Scientist: What surface of the target does this binder cover?

Colleague: A largely helical one, with nonpolar patches among charged and polar side chains. The target is a bacterial nucleoid-associated protein of the YbaB/EbfC family, and the binder is a nanobody that meets it mainly through CDR3 and part of the framework. Every structure and outcome here is a computed prediction, with no laboratory measurement behind it.

Scientist: Here is the target sequence: MIFDSLKQRGVQLGELKKMRDEALRIQRELAAEKIEIEEDDIKIVVSGDQKVQSLEIQGEAQSRLIEVLNKALKRSQEVAARKVQQMSGGLSGLLGK

And the starting nanobody: QVQLQESGGGLVQAGGSLRLSCAASGGTSGIAVMAWFRQAPGKAREFAAGIGWSSGTTDYEDSVKGRFTISRDNAKNTMYLQMNSLKPEDTAVYYCAALKPVSALLVLLDGYDIYWGKGTQVTVSS

Co-folded model of the target and the binder:
């Protein structure tokens, strides 16, 4: 539990730093993954962290659609995060332990 | 970028009370945990009390249980620490901390950025 880690004297902030560094490492690995889907005249590339990187229809880049899609996806991710945080009481990383 | 401002510190006699406040502003969406840490002279900064920002779940370091009460007012983005029955060993700089997940997708990994206030001095005299 996050509070248990915080209560360990003299080690608390070091453990939080390790957890932060590991989460950032995983986030960077996800951002580097590219998933490409092409069907008919539509080609889309999304990164593993759920960002639309490119979107083409009949070879034409769709910059405005990308912006709107990414705003919607970010909002969806934030909603999911709040639900998880509310369920765990701030203990979200301890699920299944 | 989350900005935190503590207030309410001061000098008090042993057995007395103080109430600390921490107002959060700037990028406060997504804060998972708010907490108070304290640092006595020559010692490491240590957890004292924490509150889950969405759930209201609280926890305390053993030496302050029963004497300190953490609370929140989410409408004001403000956390409080009611400190009663103060002892000289409670003398420290008290820091407000906000823990915000580094990624909304990865909240389950408990990877947090920690944002610190500048601290407020609490001095408990004999």
């Amino acid at each position: 539990m996050i509070f248990d880690s915080l209560k360990q004297r003299g080690v608390q902030l070091g453990e939080l730093k390790k957890m932060r560094d590991e989460a950032l490492r995983i986030q960077r690995e996800l951002a580097a993954e590219k998933i490409e889907i092409e069907e008919d005249d539509i080609k889309i590339v999304v990164s593993g962290d759920q960002k639309v990187q490119s979107l083409e229809i009949q070879g034409e880049a769709q910059s405005r659609l990308i912006e709107v899609l990414n705003k919607a996806l970010k909002r969806s991710q934030e909603v999911a995060a709040r639900k998880v945080q509310q369920m765990s009481g701030g203990l979200s990383g301890l699920l299944g332990k | 970028q989350v900005q935190l401002q503590e207030s309410g510190g001061g000098l008090v006699q042993a057995g007395g009370s103080l109430r600390l406040s921490c107002a959060a502003s700037g990028g406060t969406s997504g804060i998972a945990v708010m907490a108070w840490f304290r640092q006595a002279p020559g010692k490491a900064r240590e957890f004292a009390a924490g509150i889950g920002w969405s759930s209201g779940t609280t926890d305390y370091e053993d030496s302050v249980k029963g004497r300190f009460t953490i609370s929140r007012d989410n409408a004001k983005n403000t956390m409080y620490l009611q400190m009663n029955s103060l002892k000289p060993e409670d003398t420290a700089v008290y820091y407000c901390a906000a823990l915000k997940p580094v990624s909304a997708l990865l909240v389950l990994l408990d990877g947090y950025d920690i944002y610190w206030g500048k601290g407020t001095q609490v001095t408990v005299s004999s």

Numbering runs sequentially along each chain, without an antibody scheme. Each candidate is compared with the template, the best design so far, and every replacement is in the nanobody. What does Leu106 to Gln do in CDR3?

Colleague: The modelled interaction gets much weaker. Leucine lies against the target's Ile26, Gln27 and Leu30, while the glutamine candidate has no reliable placement. A polar amide probably suits that mostly greasy patch poorly.

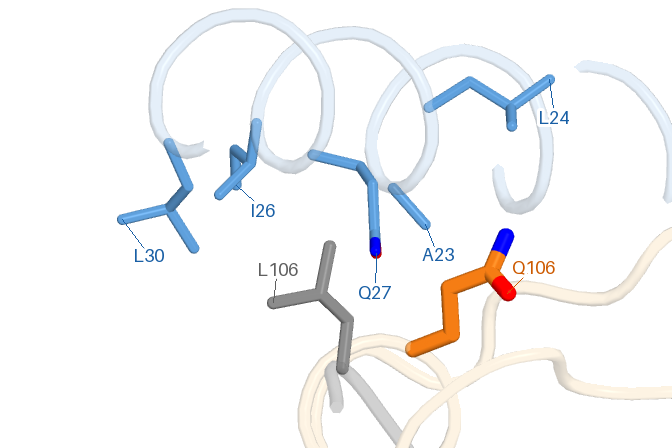
Leu106 to Gln near target Ile26, Gln27 and Leu30, with the old side chain gray, the new one orange and target residues blue. In every panel, a dashed line is a polar contact in that particular model; the text goes by what most predictions agree on, which may be fewer bonds.

Scientist: And Leu106 to Ile?

Colleague: Computed binding drops sharply, and the pose is uncertain. Isoleucine is just as nonpolar but branches closer to the backbone, so shape seems to matter here as well.

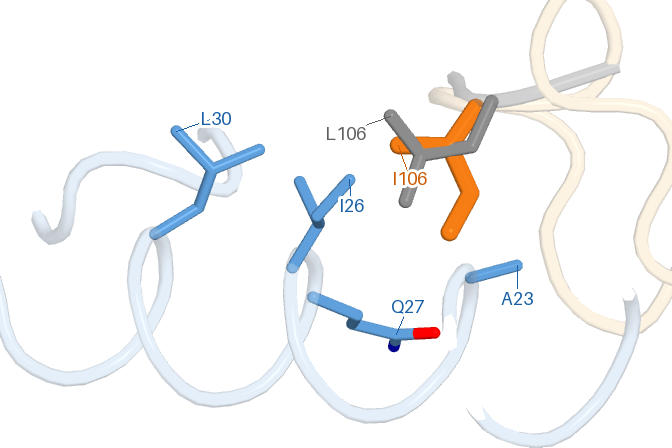
Leu106 to Ile beside target Ile26, Gln27 and Leu30.

Scientist: What about Pro101 to Met, also in CDR3?

Colleague: It is predicted to destabilize the complex greatly. Proline only grazes the target's Gln85, and methionine leaves no dependable pose. That faint contact explains little, but the proline ring may hold the loop in shape.

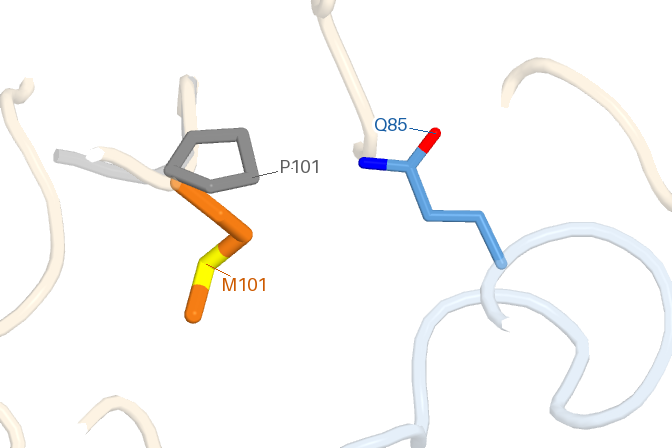
Pro101 to Met, overlaid on the template's pose near target Gln85.

Scientist: How does Leu99 to Ser fare, near the start of that loop?

Colleague: The modelled interface deteriorates badly. Leucine just brushes the target's Ile2 and Leu6, and the serine candidate cannot be placed with confidence. A small polar group may leave a gap beneath the loop.

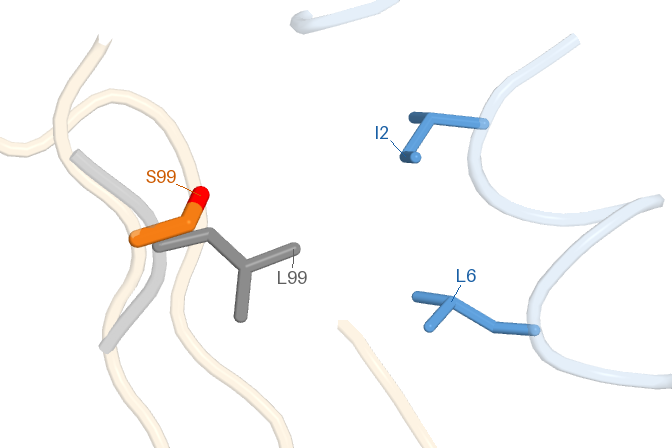
Leu99 to Ser, overlaid on the template's pose near target Ile2 and Leu6.

Scientist: And Leu99 to Met?

Colleague: This too is expected to be a far weaker binder, with no trustworthy pose. Methionine restores nonpolar bulk, so I infer that leucine's particular shape matters, perhaps to the nanobody's own packing.

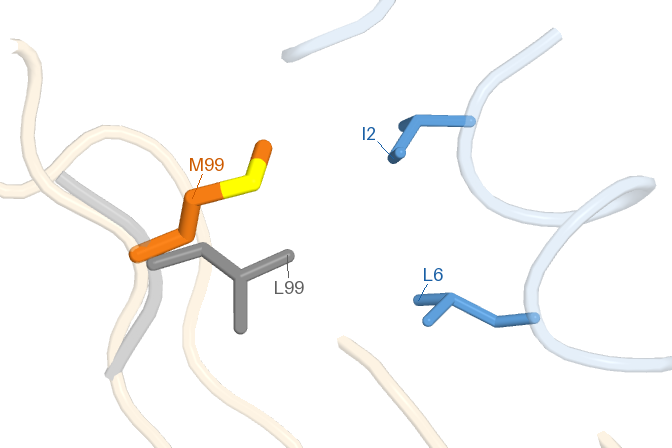
Leu99 to Met, overlaid on the template's pose near target Ile2 and Leu6.

Scientist: What happens with Leu106 to Gly?

Colleague: Computed binding goes down, though less than with glutamine or isoleucine. Glycine has no side chain to offer the target's Ile26 and Leu30, and the pose is doubtful. An empty space may cost less than an ill-fitting occupant.

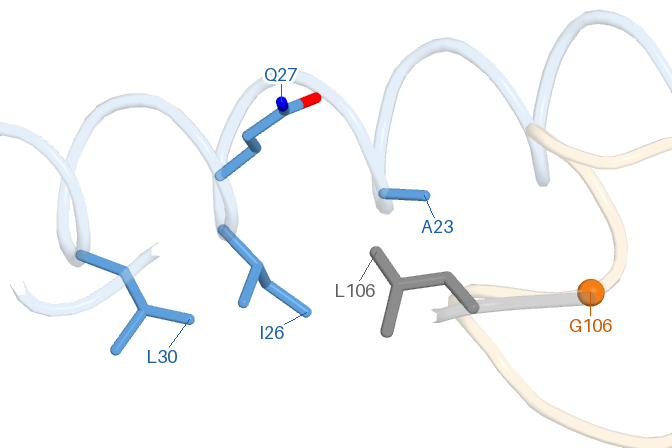
Leu106 to Gly beside target Ile26, Gln27 and Leu30.

Scientist: How about Leu109 to Ile, further along CDR3?

Colleague: The modelled interaction gets weaker. Leucine rests on the target's Ala23 and Ile26, whereas the isoleucine candidate has no secure placement. Moving the branch may spoil a close fit against that helix.

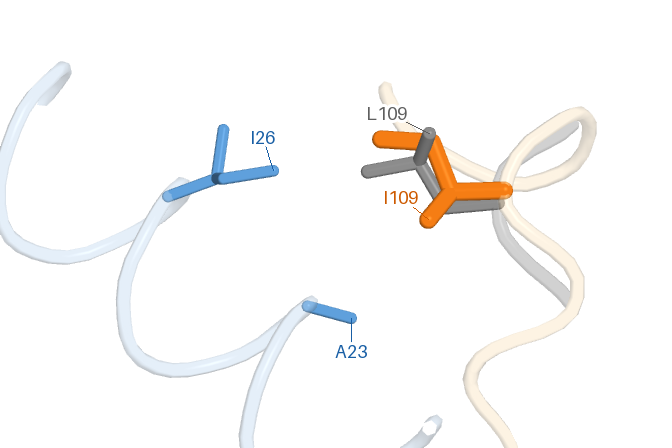
Leu109 to Ile beside target Ala23 and Ile26.

Scientist: What does Val107 to Arg do in the same loop?

Colleague: The modelled interface deteriorates severely. Valine sits against the target's Ala81 and Val84, and no convincing pose emerges with arginine. A long, charged side chain is probably hard to accommodate on this small nonpolar patch.

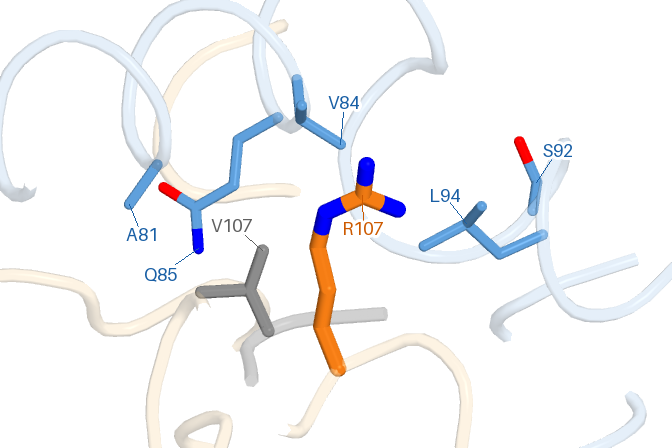
Val107 to Arg near target Ala81, Val84 and Gln85.

Scientist: And nearby, Leu105 to Tyr?

Colleague: It is expected to be a much weaker binder. Leucine touches the target's Asp49 and Gln50, where a loop meets a strand. The tyrosine candidate's pose is unresolved, so crowding by the ring is only a guess.

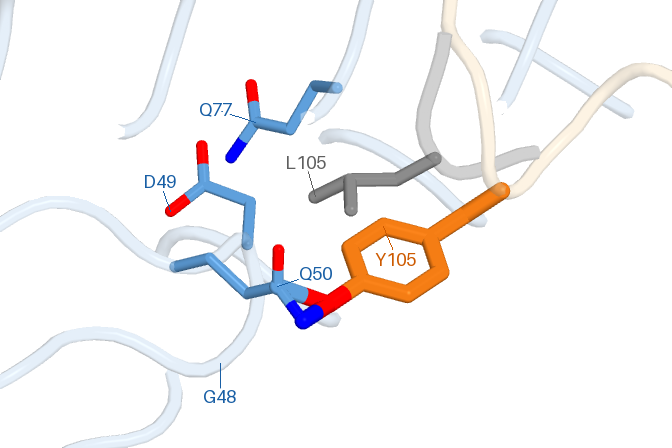
Leu105 to Tyr near target Asp49, Gln50 and Gln77.

Scientist: What about Ser54 to Val, in CDR2?

Colleague: The modelled interface improves. Serine hardly reaches the target's Gln85 and Gln86, but valine settles against both. Glutamine has a nonpolar stem below its amide, which plausibly suits valine's methyl groups. This candidate becomes the template.

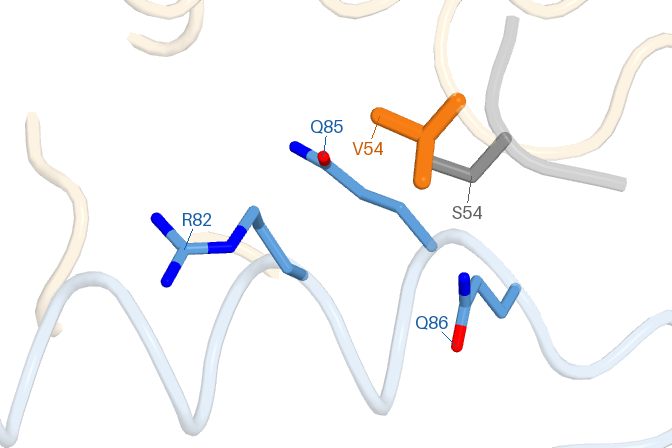
Ser54 to Val near target Arg82, Gln85 and Gln86.

Scientist: With Val54 in place, how does Leu106 to His fare?

Colleague: Computed binding falls steeply, and the placement is unreliable. A flat, polar ring seems a poor substitute for leucine on the target's Ile26, Gln27 and Leu30.

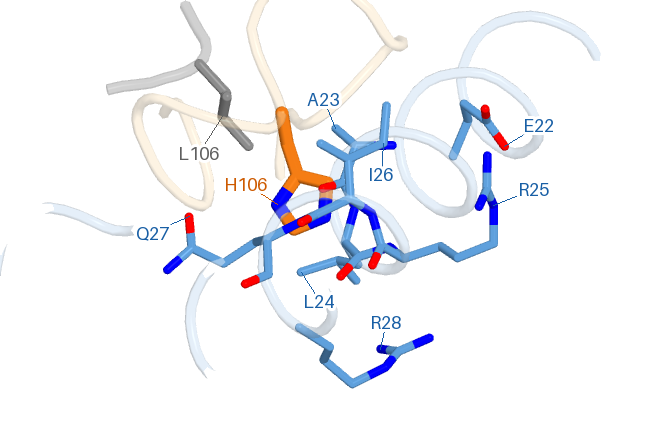
Leu106 to His, overlaid on the template's pose near target Ala23, Ile26 and Gln27.

Scientist: And Val107 to Thr?

Colleague: The modelled interaction is about unchanged. In this template valine meets the target's Ala81, Val84 and Gln85, while threonine keeps only Gln85. Threonine has nearly valine's shape, so, given the arginine result, compactness may matter more than being strictly nonpolar. The template keeps Val107.

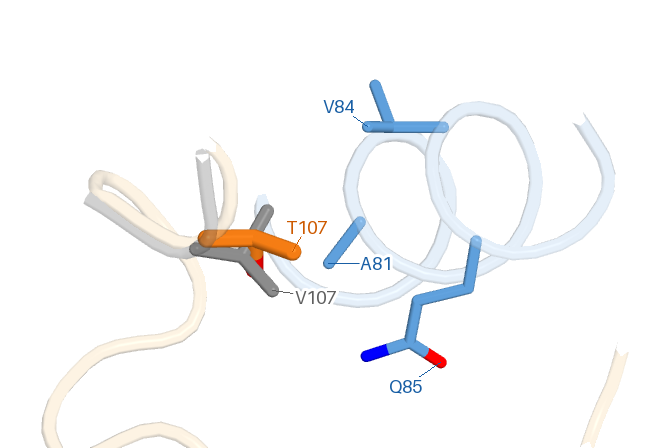
Val107 to Thr near target Ala81, Val84 and Gln85.

Scientist: What comes of Pro101 to Gln?

Colleague: It is predicted to destabilize the complex substantially, leaving the pose in doubt. Proline again only skims the target's Gln85. Polar and nonpolar substitutes both fare poorly, which fits a role in constraining the backbone.

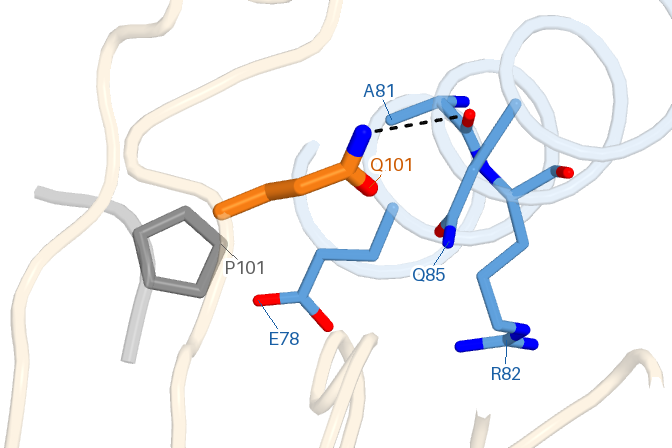
Pro101 to Gln near target Ala81, Arg82 and Gln85.

Scientist: How about Val54 to Ile?

Colleague: Computed binding holds roughly level. Isoleucine lies against the target's Gln85 and Gln86, as valine does, so its extra carbon apparently adds little. In the framework, Phe47 gains contact with target Phe3 while Arg45 loses target Leu13. Val54 stays.

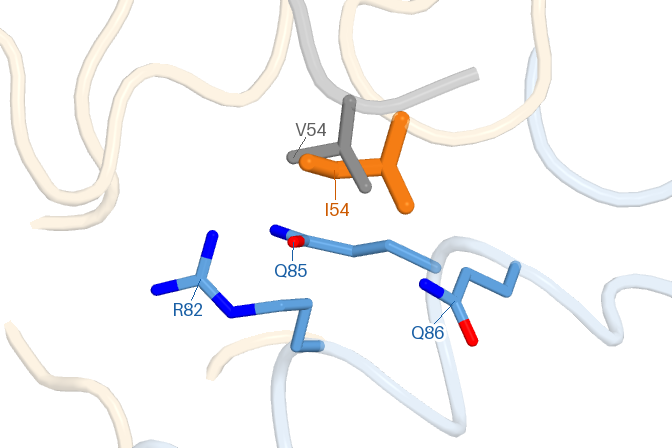
Val54 to Ile near target Arg82, Gln85 and Gln86.

Scientist: What does Leu105 to Gly do?

Colleague: The modelled interface is about as good as before, though the pose shifts. Leucine's contacts with the target's Asp49, Gln50 and Gln77 give way to a hydrogen bond between the backbones of glycine and Asp49. The nanobody's Val102 and Ser103 pick up target Gln27, and its Phe47 picks up target Phe3. Meanwhile its Ala104 loses target Gln77 and Glu78, and its Leu106 loses target Ile26. Gains and losses seem to cancel, and Leu105 stays.

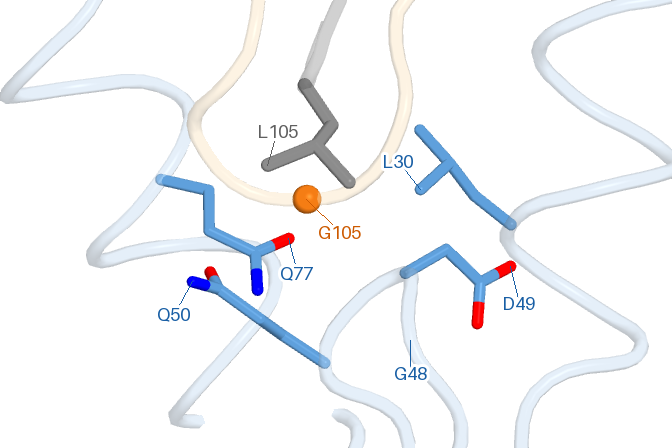
Leu105 to Gly near target Asp49, Gln50 and Gln77.

Scientist: And Asp110 to Glu, in CDR3?

Colleague: The modelled interaction gets stronger. Aspartate touches the target's Met19. Glutamate lies against the target's Gly90 and Ser92, hydrogen bonding to Ser92 and to the backbone of both Ser92 and Gly93. The charge is unchanged, so the extra reach probably brings the carboxylate to this glycine-rich tail. The nanobody's Val33 also gains contact with target Gly90, and its Tyr112 hydrogen bonds to that glycine's backbone. Glu110 joins Val54 in the template.

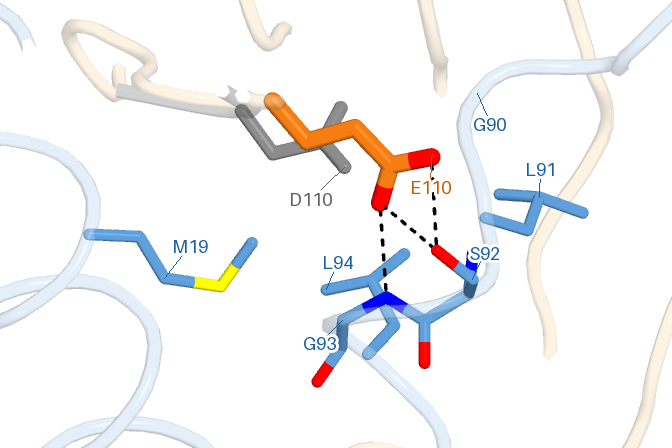
Asp110 to Glu near target Met19, Gly90, Ser92 and Gly93.

Scientist: What about Tyr112 to Leu, in the same loop?

Colleague: Computed binding goes down heavily, with no credible pose. Leucine has no hydroxyl for the hydrogen bond to the target's Gly90 backbone. It also lacks the aromatic ring, so either loss could be responsible.

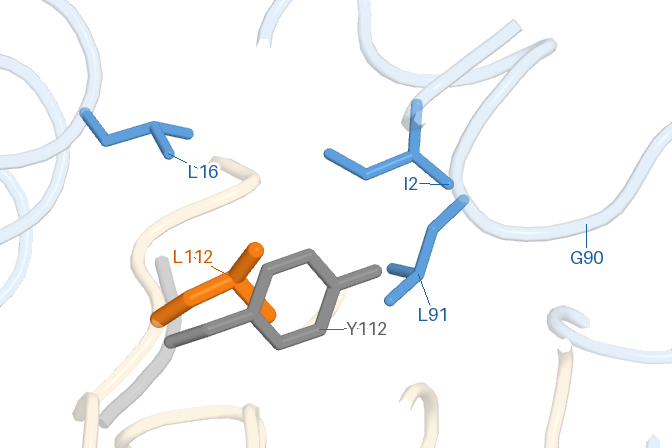
Tyr112 to Leu near target Leu16, Gly90 and Leu91.

Scientist: How does Asp59 to Val fare, in CDR2?

Colleague: It is predicted to stabilize the complex. Aspartate forms a salt bridge with target Lys7 in the starting model, but in this template it lies against target Leu95. Valine contacts the target's Leu91, Leu94 and Leu95, a greasy cluster that should prefer hydrocarbon to a charge. The nanobody's Thr57 also gains target Leu91, and its Ala44 gains target Arg9, although Glu110 loses some contact with target Ser92 and its bond to Gly93. Val59 is carried forward.

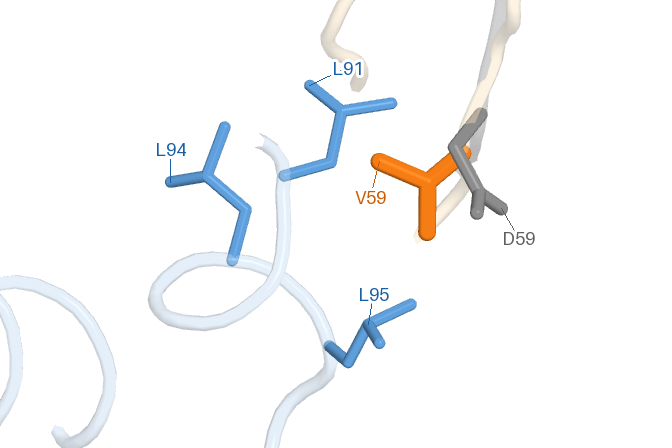
Asp59 to Val near target Leu91, Leu94 and Leu95.

Scientist: And Gly111 to Tyr, in CDR3?

Colleague: The modelled interface deteriorates greatly. Glycine is only marginally in contact with the target's Met19, Arg20 and Ala23, while tyrosine presses against its Met19, Glu22 and Ala23. Elsewhere, the nanobody's Ala32 gains target Gln85 and its Phe47 trades target Gln12 for Val11, but its Ala44 loses target Arg9 and its Leu99 loses target Leu16. The contacts alone don't explain so large a drop. The loop may need glycine's flexibility or small size.

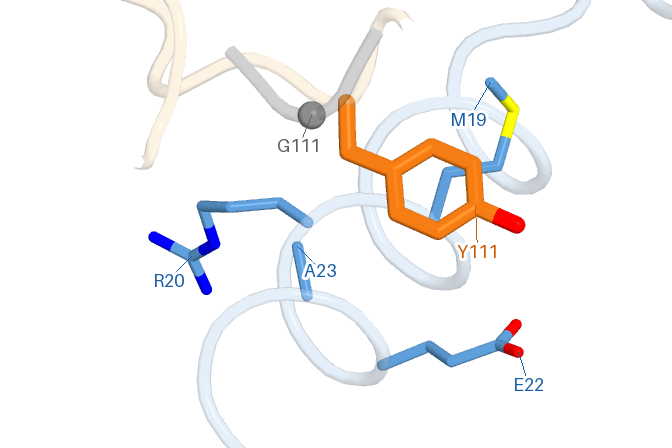
Gly111 to Tyr near target Met19, Arg20, Glu22 and Ala23.

Scientist: Which design comes out best overall?

Colleague: The one carrying Ser54 to Val, Asp110 to Glu and Asp59 to Val. It is expected to be a much stronger binder than the starting nanobody, and its interface is modelled with confidence.

Its sequence is: QVQLQESGGGLVQAGGSLRLSCAASGGTSGIAVMAWFRQAPGKAREFAAGIGWVSGTTVYEDSVKGRFTISRDNAKNTMYLQMNSLKPEDTAVYYCAALKPVSALLVLLEGYDIYWGKGTQVTVSS

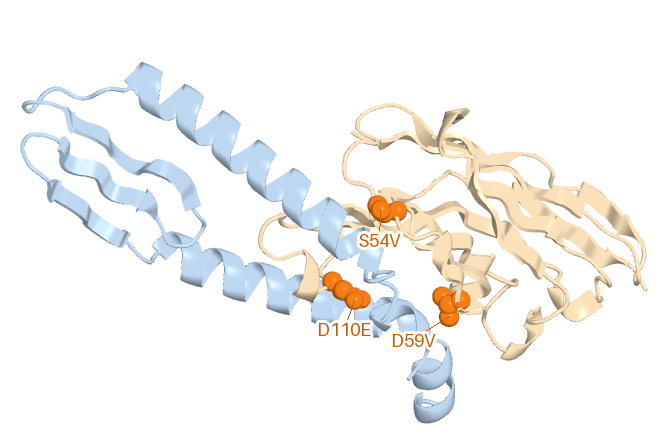
The whole final complex, with the target pale blue, the nanobody pale orange and the side chains that differ from the start as orange spheres.

Scientist: So what does this target want from a binder?

Colleague: The predictions favor a closely fitted, nonpolar CDR3 against its helices: Leu106 on target Ile26 and Leu30, Leu109 on target Ala23 and Ile26, and a compact residue at 107 near target Ala81, Val84 and Gln85. They also favor keeping the nanobody's Leu99, Pro101 and Gly111, probably for loop shape. Its Phe37 and Trp116 cover target Leu13, and its Asp113 pairs with target Arg20, though no candidate tests those positions.

Around that core, the models prefer a branched nonpolar residue at 54 for target Gln85 and Gln86, and valine at 59 for the leucines of the target's tail. Glu110 and Tyr112 supply hydrogen bonds to that tail's backbone. The predictions argue against bulky replacements at nanobody positions 105, 107 and 111, polar ones at 106, and even the mild-looking swap of leucine for isoleucine at 106 or 109.